The binder covers a mostly helical surface of an ArsR family transcriptional regulator from Actinomycetes, where nonpolar side chains lie among charged ones. It is a 75-residue minibinder that lays its first two helices across this patch.

Target: MPGTSETAPSDTVSEPCLRGDAALARAFTFLGKRWNAVLLGVLGRRPSGFRELSRAIGRISDSVLSERLAELTRAGLIARTVDEGPPVSVSYALTDCGRALMPALEQISQWAQENLPSEGRRQAGE

Starting binder: GLTPAQLKARASRLVREHEIEFLRAQNRVYDLDELYAAFQEFLDYAIEVLESPRPSPRLARRFERAVRRFERAAQ

The predicted pose of the binder on its target:
Amino acid sequence: MPGTSETAPSDTVSEPCLRGDAALARAFTFLGKRWNAVLLGVLGRRPSGFRELSRAIGRISDSVLSERLAELTRAGLIARTVDEGPPVSVSYALTDCGRALMPALEQISQWAQENLPSEGRRQAGE
Amino acid sequence: GLTPAQLKARASRLVREHEIEFLRAQNRVYDLDELYAAFQEFLDYAIEVLESPRPSPRLARRFERAVRRFERAAQ
């Protein structure tokens, strides 16, 4: 008998909902860290080296940038590639997993443009 | 205190609400570093609550502390 097990009284939340909310929370452990969404967005446009990423963000320290690139690499969202030609160079690019995340980020960005005030409108006096 | 099922329901609801509030608060808070730190702590405990078969009273207290920290940071 396939049954919904209803063991808790009032505020019953189904197991699929609990798993979905836990998955959402796990996604935000990456997306909710400062700079991670911006880094993924920059890399979504093209592979980039460390200096390029540092300049694109402007406000991130080298130690934080290095830490975030390591974390995103360990999570499987980006890959570090060494070009051993002269000169030796390092670039970062989205993996297939990281690229698969980009449509979701684009939808979040569009939602934010429509629903959240920009810093420019409040801070710049505009 | 809340039962384990009630705690999970609360964590489930707050995950959805706080992720929206986190996105909104980034443009208004004075201490952005604290907002990010508080949000990460909240997420860590919410995940632990949601993934524990029977969250303990100690986990519940830690989760509620993290909730209050985030709510203060997001003002």

Every structure and outcome here is computed, with nothing measured in a lab. Each candidate mutates the running best, initially the starting binder.

Would S12D+Y36Q bind the target less well than the running best?

Result: Yes, it is predicted to bind less well. Originally, S12 in helix 1 hydrogen-bonds to target D21, and Y36 in helix 2 rests against target G32, K33 and R34. The candidate cannot be placed reliably. Repulsion between the new aspartate and target D21 is plausible, but losing the aromatic ring may also matter.

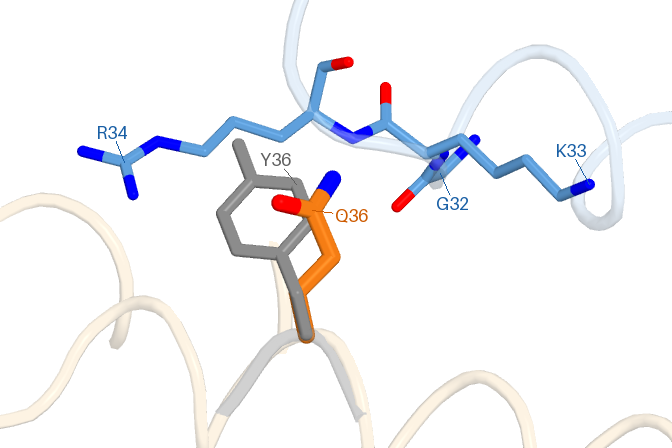
Y36Q overlaid on the earlier pose near target G32, K33 and R34, with the old side chain gray, the new orange and target residues blue. Each close-up shows one of several predicted models, with close polar atoms joined by dashes; the text goes by what most predictions agree on, which may be fewer bonds.

Does E19A+N27Q+R28Y make the binder stick better?

Result: Yes, predicted binding improves greatly, and this becomes the running best. In helix 1, A19 keeps contact with target F28 but leaves L24. Q27 trades a hydrogen bond to the target's P117 backbone for packing against L116, and Y28 has no lasting contact. Binder R16 also gains packing against target D21. Removing a charge beside nonpolar residues may help, though no mutation is isolated.

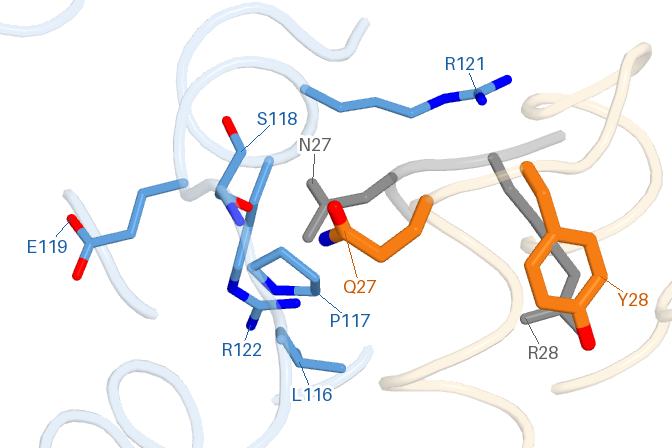
N27Q and R28Y near target L116, P117 and R122.

Evaluate H18L+Y30K: better binder, worse binder, or equivalent?

Result: Equivalent in the prediction, so neither mutation is kept. Position 18 in helix 1 has no steady target partner before or after, and K30 in the binder's loop only grazes target R122.

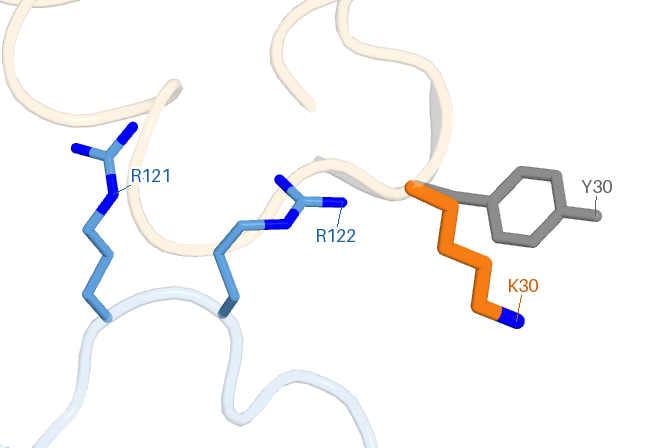
Y30K near target R121 and R122.

Is it correct to say that R13D+R16M outperforms the running best?

Result: No, it is predicted to underperform badly. In helix 1, M16 touches target L24 in place of arginine's salt bridge to target D21, and binder Q27 loses target L116. The missing bridge is a likely cause, although the charge reversal at position 13, outside the interface, could contribute.

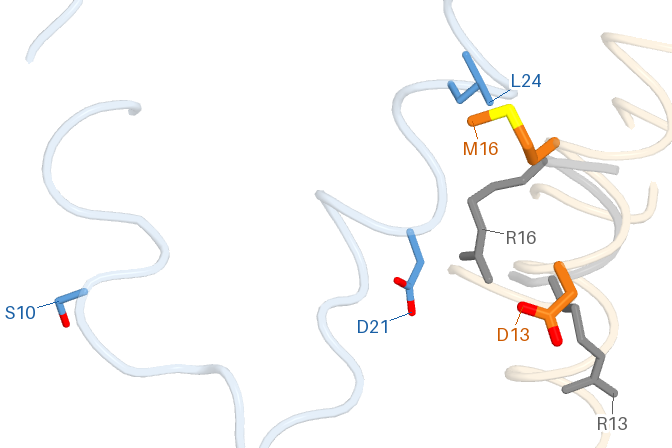
R16M and R13D with target S10, D21 and L24.

Would V29Y+Y36V weaken binding?

Result: Yes, modelled binding is far weaker. Loop position 29 stays clear of the target, while V36 merely brushes target G32, where tyrosine spans G32, K33 and R34. Valine seems too short to cover this stretch.

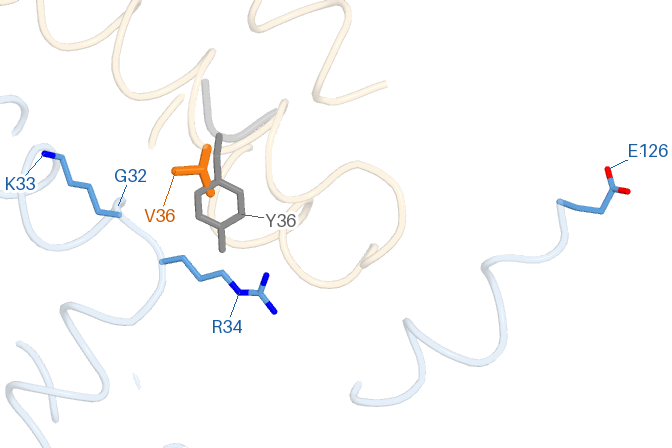
Y36V near target G32, K33 and R34.

In your view, does S12E+A19D+L50S improve binding?

Result: No, predicted binding is much worse, and no dependable pose emerges. In the running best, S12 bonds to target D21, A19 touches target F28, and L50 in helix 2 covers target D21 and A22. Any of the mutations could hurt, by pairing like charges, placing a charge against a ring or removing nonpolar packing.

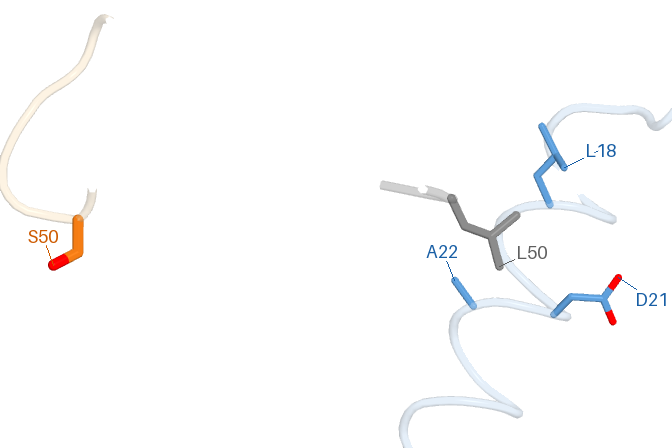
L50S overlaid on the earlier pose near target L18, D21 and A22.

Is Y36W+E51I better, worse or equivalent?

Result: Far worse, as computed. The mutations replace the tyrosine lying along target G32 to R34 and the glutamate paired with target R26. Tryptophan may be too bulky here, but the candidate's placement is too uncertain to show this.

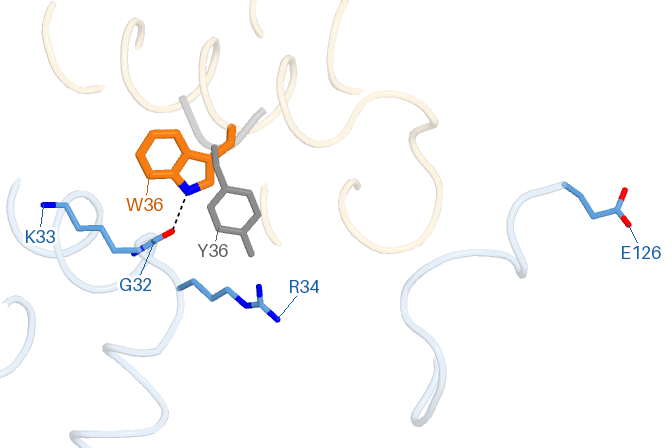
Y36W near target G32, K33 and R34.

Is it fair to say that D31N+L50M outperforms the running best?

Result: Yes, it is predicted to bind better and becomes the running best. M50 keeps leucine's contacts with target D21 and A22 and adds L18, perhaps because its flexible chain reaches farther. Binder Q6 and A9 also gain contacts with target D11 and T12, respectively. N31 in the loop has no steady target contact, though an indirect contribution remains possible.

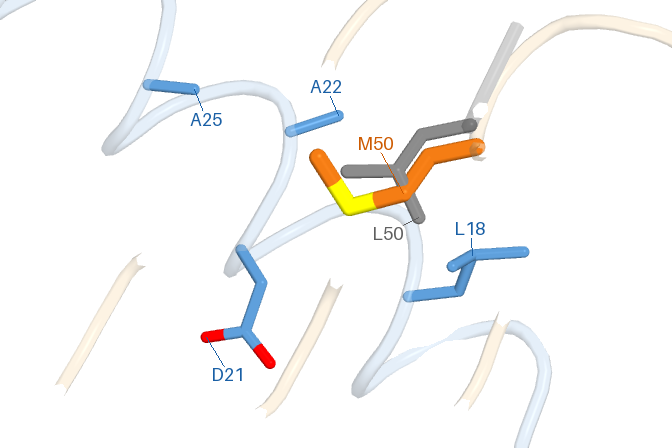
L50M near target L18, D21 and A22.

Would V15L+R16F+Y36W bind less well?

Result: Yes, far less well in the prediction, with no reliable bound arrangement. Leucine enlarges the helix 1 side chain that fits against target L24 and A25, phenylalanine cannot keep the salt bridge to target D21, and tryptophan adds bulk beside target G32. Their effects cannot be separated.

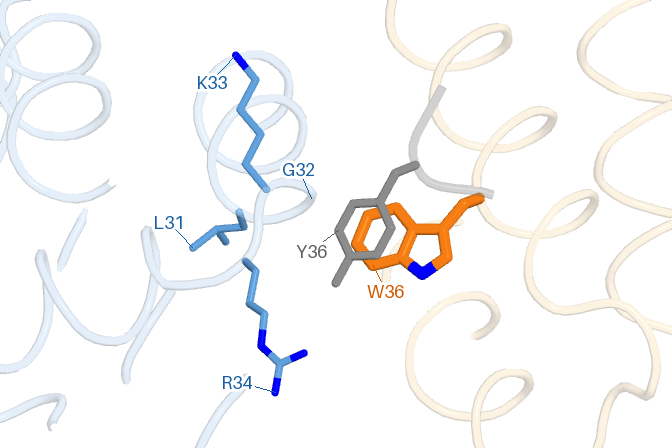
Y36W near target L31, G32, K33 and R34.

Does V15R+E51W give the binder a better grip?

Result: No, the expected grip is much worse, and the pose is unresolved. Arginine brings a long, charged chain to where valine meets target L24 and A25, plausibly a poor match. Tryptophan also removes the charge that pairs with target R26.

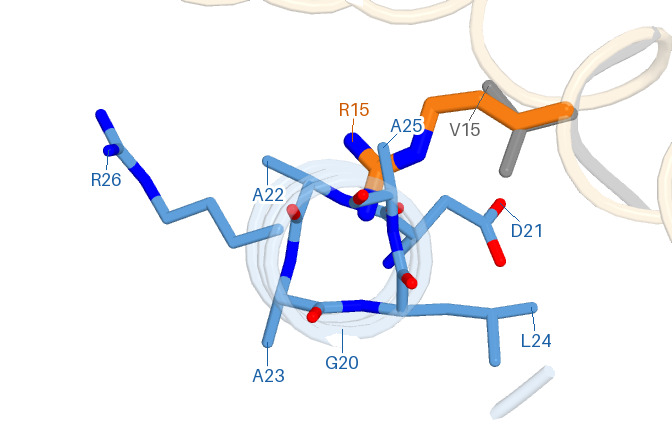
V15R overlaid on the earlier pose near target D21, L24 and A25.

How does A9Y+Y36E+E51Y rate: better, worse or equivalent?

Result: Much worse in modelled binding. Position 9 in helix 1 moves from target T12 and V13 to P9, and Y51 meets target A22 instead of bridging to R26. E36 retains tyrosine's partners and adds a hydrogen bond to the target's R34 backbone. However, the binder shifts, separating its L23 from target W111 and its Q40 from target K33, which may outweigh the new bond.

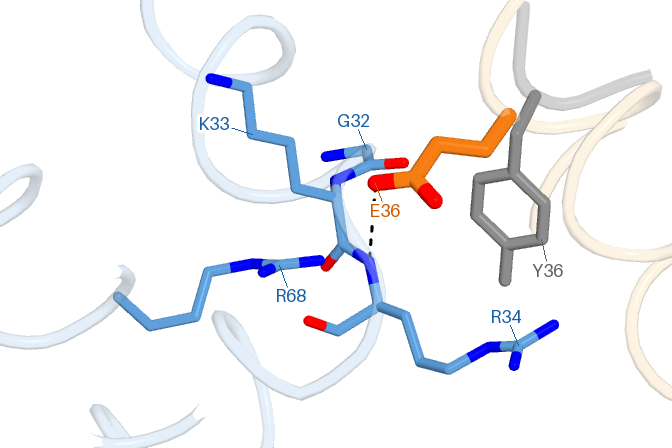
Y36E near target G32, K33, R34 and R68.

Does A5K+L43F outperform the running best?

Result: No, it is predicted to fall far short. K5 in helix 1 settles against target T12, which alanine only skims, and binder A9 gains target D11. In helix 2, F43 keeps target A25 and F28 but loses T29, while binder Q40 loses its hydrogen bond to the target's F28 backbone. The larger ring may disturb how this helix sits.

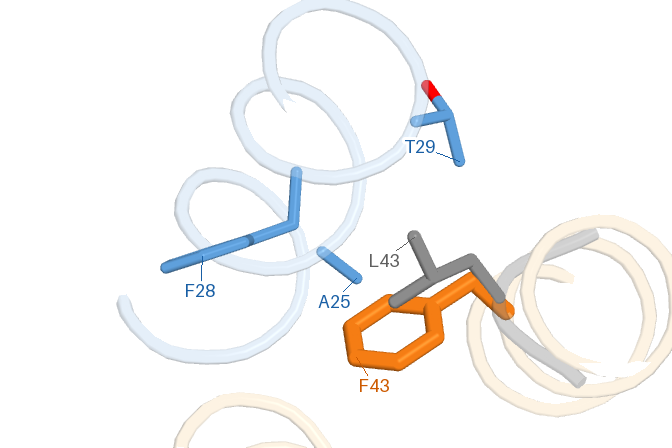
L43F near target A25, F28 and T29.

Would Q6R+A19P+R24M hold the target less well?

Result: Yes, predicted binding drops sharply. In helix 1, R6 adds a salt bridge to target D11, and P19 and M24 retain contacts with target F28 and L116, respectively. Binder Q40 loses its bond to the target backbone. These contacts hardly explain so large a drop, but proline may distort the helix.

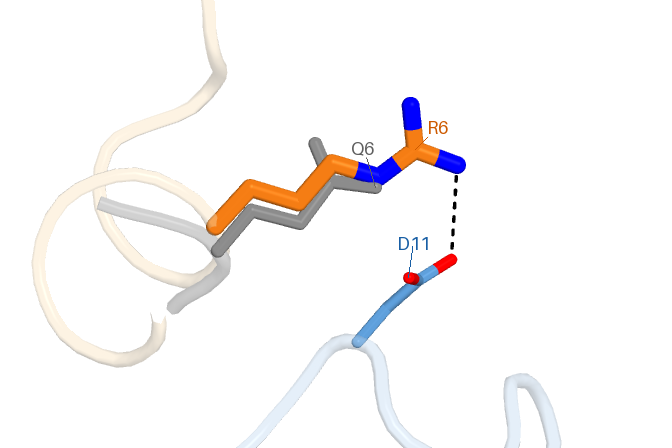
Q6R beside target D11.

Would you expect A5S+S12E+V15H to stick better?

Result: No, computed binding is far worse, without a trustworthy pose. A5 only skims target D11 and T12, so suspicion falls on the other mutations. Glutamate could repel target D21, serine's hydrogen-bond partner, and histidine could fit poorly in valine's place against target L24 and A25.

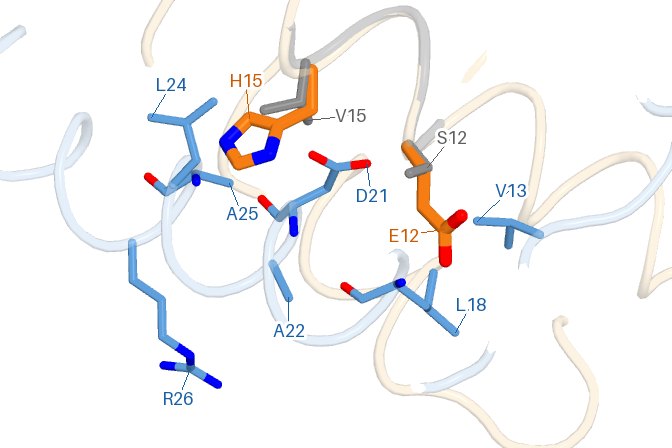
V15H and S12E overlaid on the earlier pose near target D21, L24 and A25.

Evaluate D33E+E51A: better, worse or equivalent?

Result: About equivalent in predicted binding, so the running best stays. Helix 2 loses its salt bridges to target R34 and R26, and binder K8 loses target L18, while binder Q40 gains target T29. The two bridges appear dispensable, suggesting that losing E51's charge does not by itself explain the earlier setbacks.

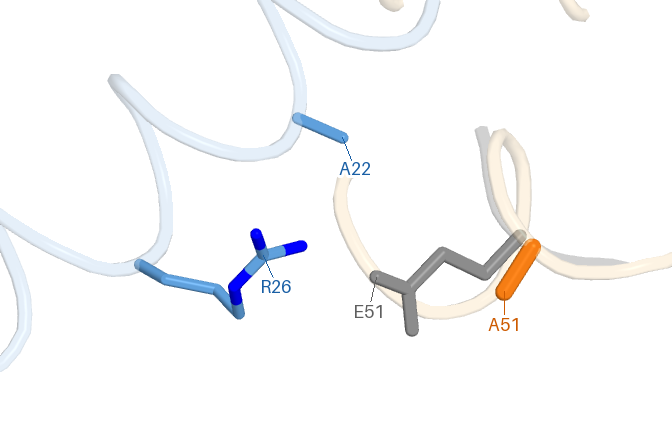
E51A near target A22 and R26.

Is it correct that S12I+Q40T outperforms the running best?

Result: No, it is predicted to do far worse and cannot be positioned with confidence. Isoleucine lacks serine's hydroxyl for bonding to target D21. Threonine may be too short to replace Q40, which bonds to the target's F28 backbone and leans on target K33.

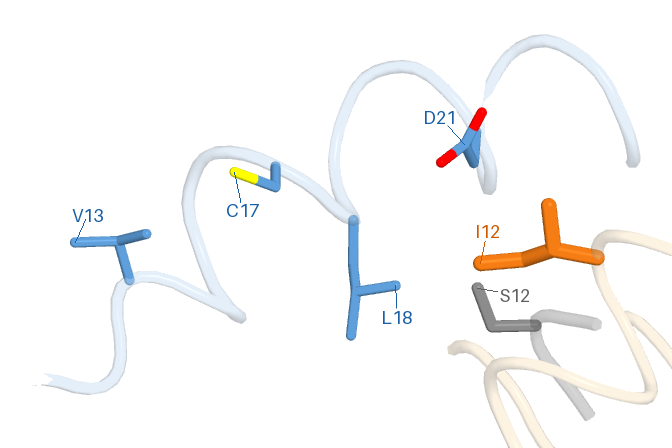
S12I near target V13, C17, L18 and D21.

The best design overall carries E19A+N27Q+R28Y+D31N+L50M. It is predicted to bind far better than the starting binder, with a confidently modelled interface.

Final binder: GLTPAQLKARASRLVREHAIEFLRAQQYVYNLDELYAAFQEFLDYAIEVMESPRPSPRLARRFERAVRRFERAAQ

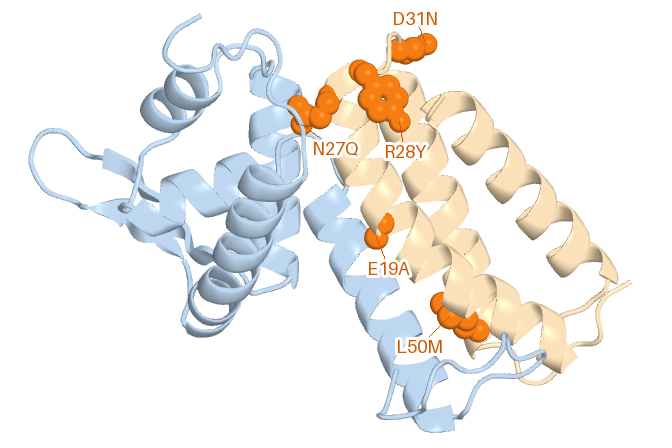
The final complex, with the target pale blue, the binder pale orange and side chains that differ from the start as orange spheres.

What does this target want from a binder?

On helix 1, the predictions favor a small hydrogen-bonding serine at 12 and a positive arginine at 16, both facing target D21. They favor compact nonpolar side chains nearby: valine at 15 against target L24 and A25, and alanine at 19 against target F28. On helix 2, they favor tyrosine at 36 along target G32 to R34, glutamine at 40 reaching the target backbone, leucine at 43 over target A25, F28 and T29, and methionine at 50 reaching target L18. The salt bridges from binder positions 33 and 51 seem to matter less.

The predictions disfavor acidic or bulky residues at binder position 12, larger ones at 15 or 43, aspartate or proline at 19, and every tested replacement of R16 or Y36. Since all candidates combine mutations, each of these preferences remains an inference.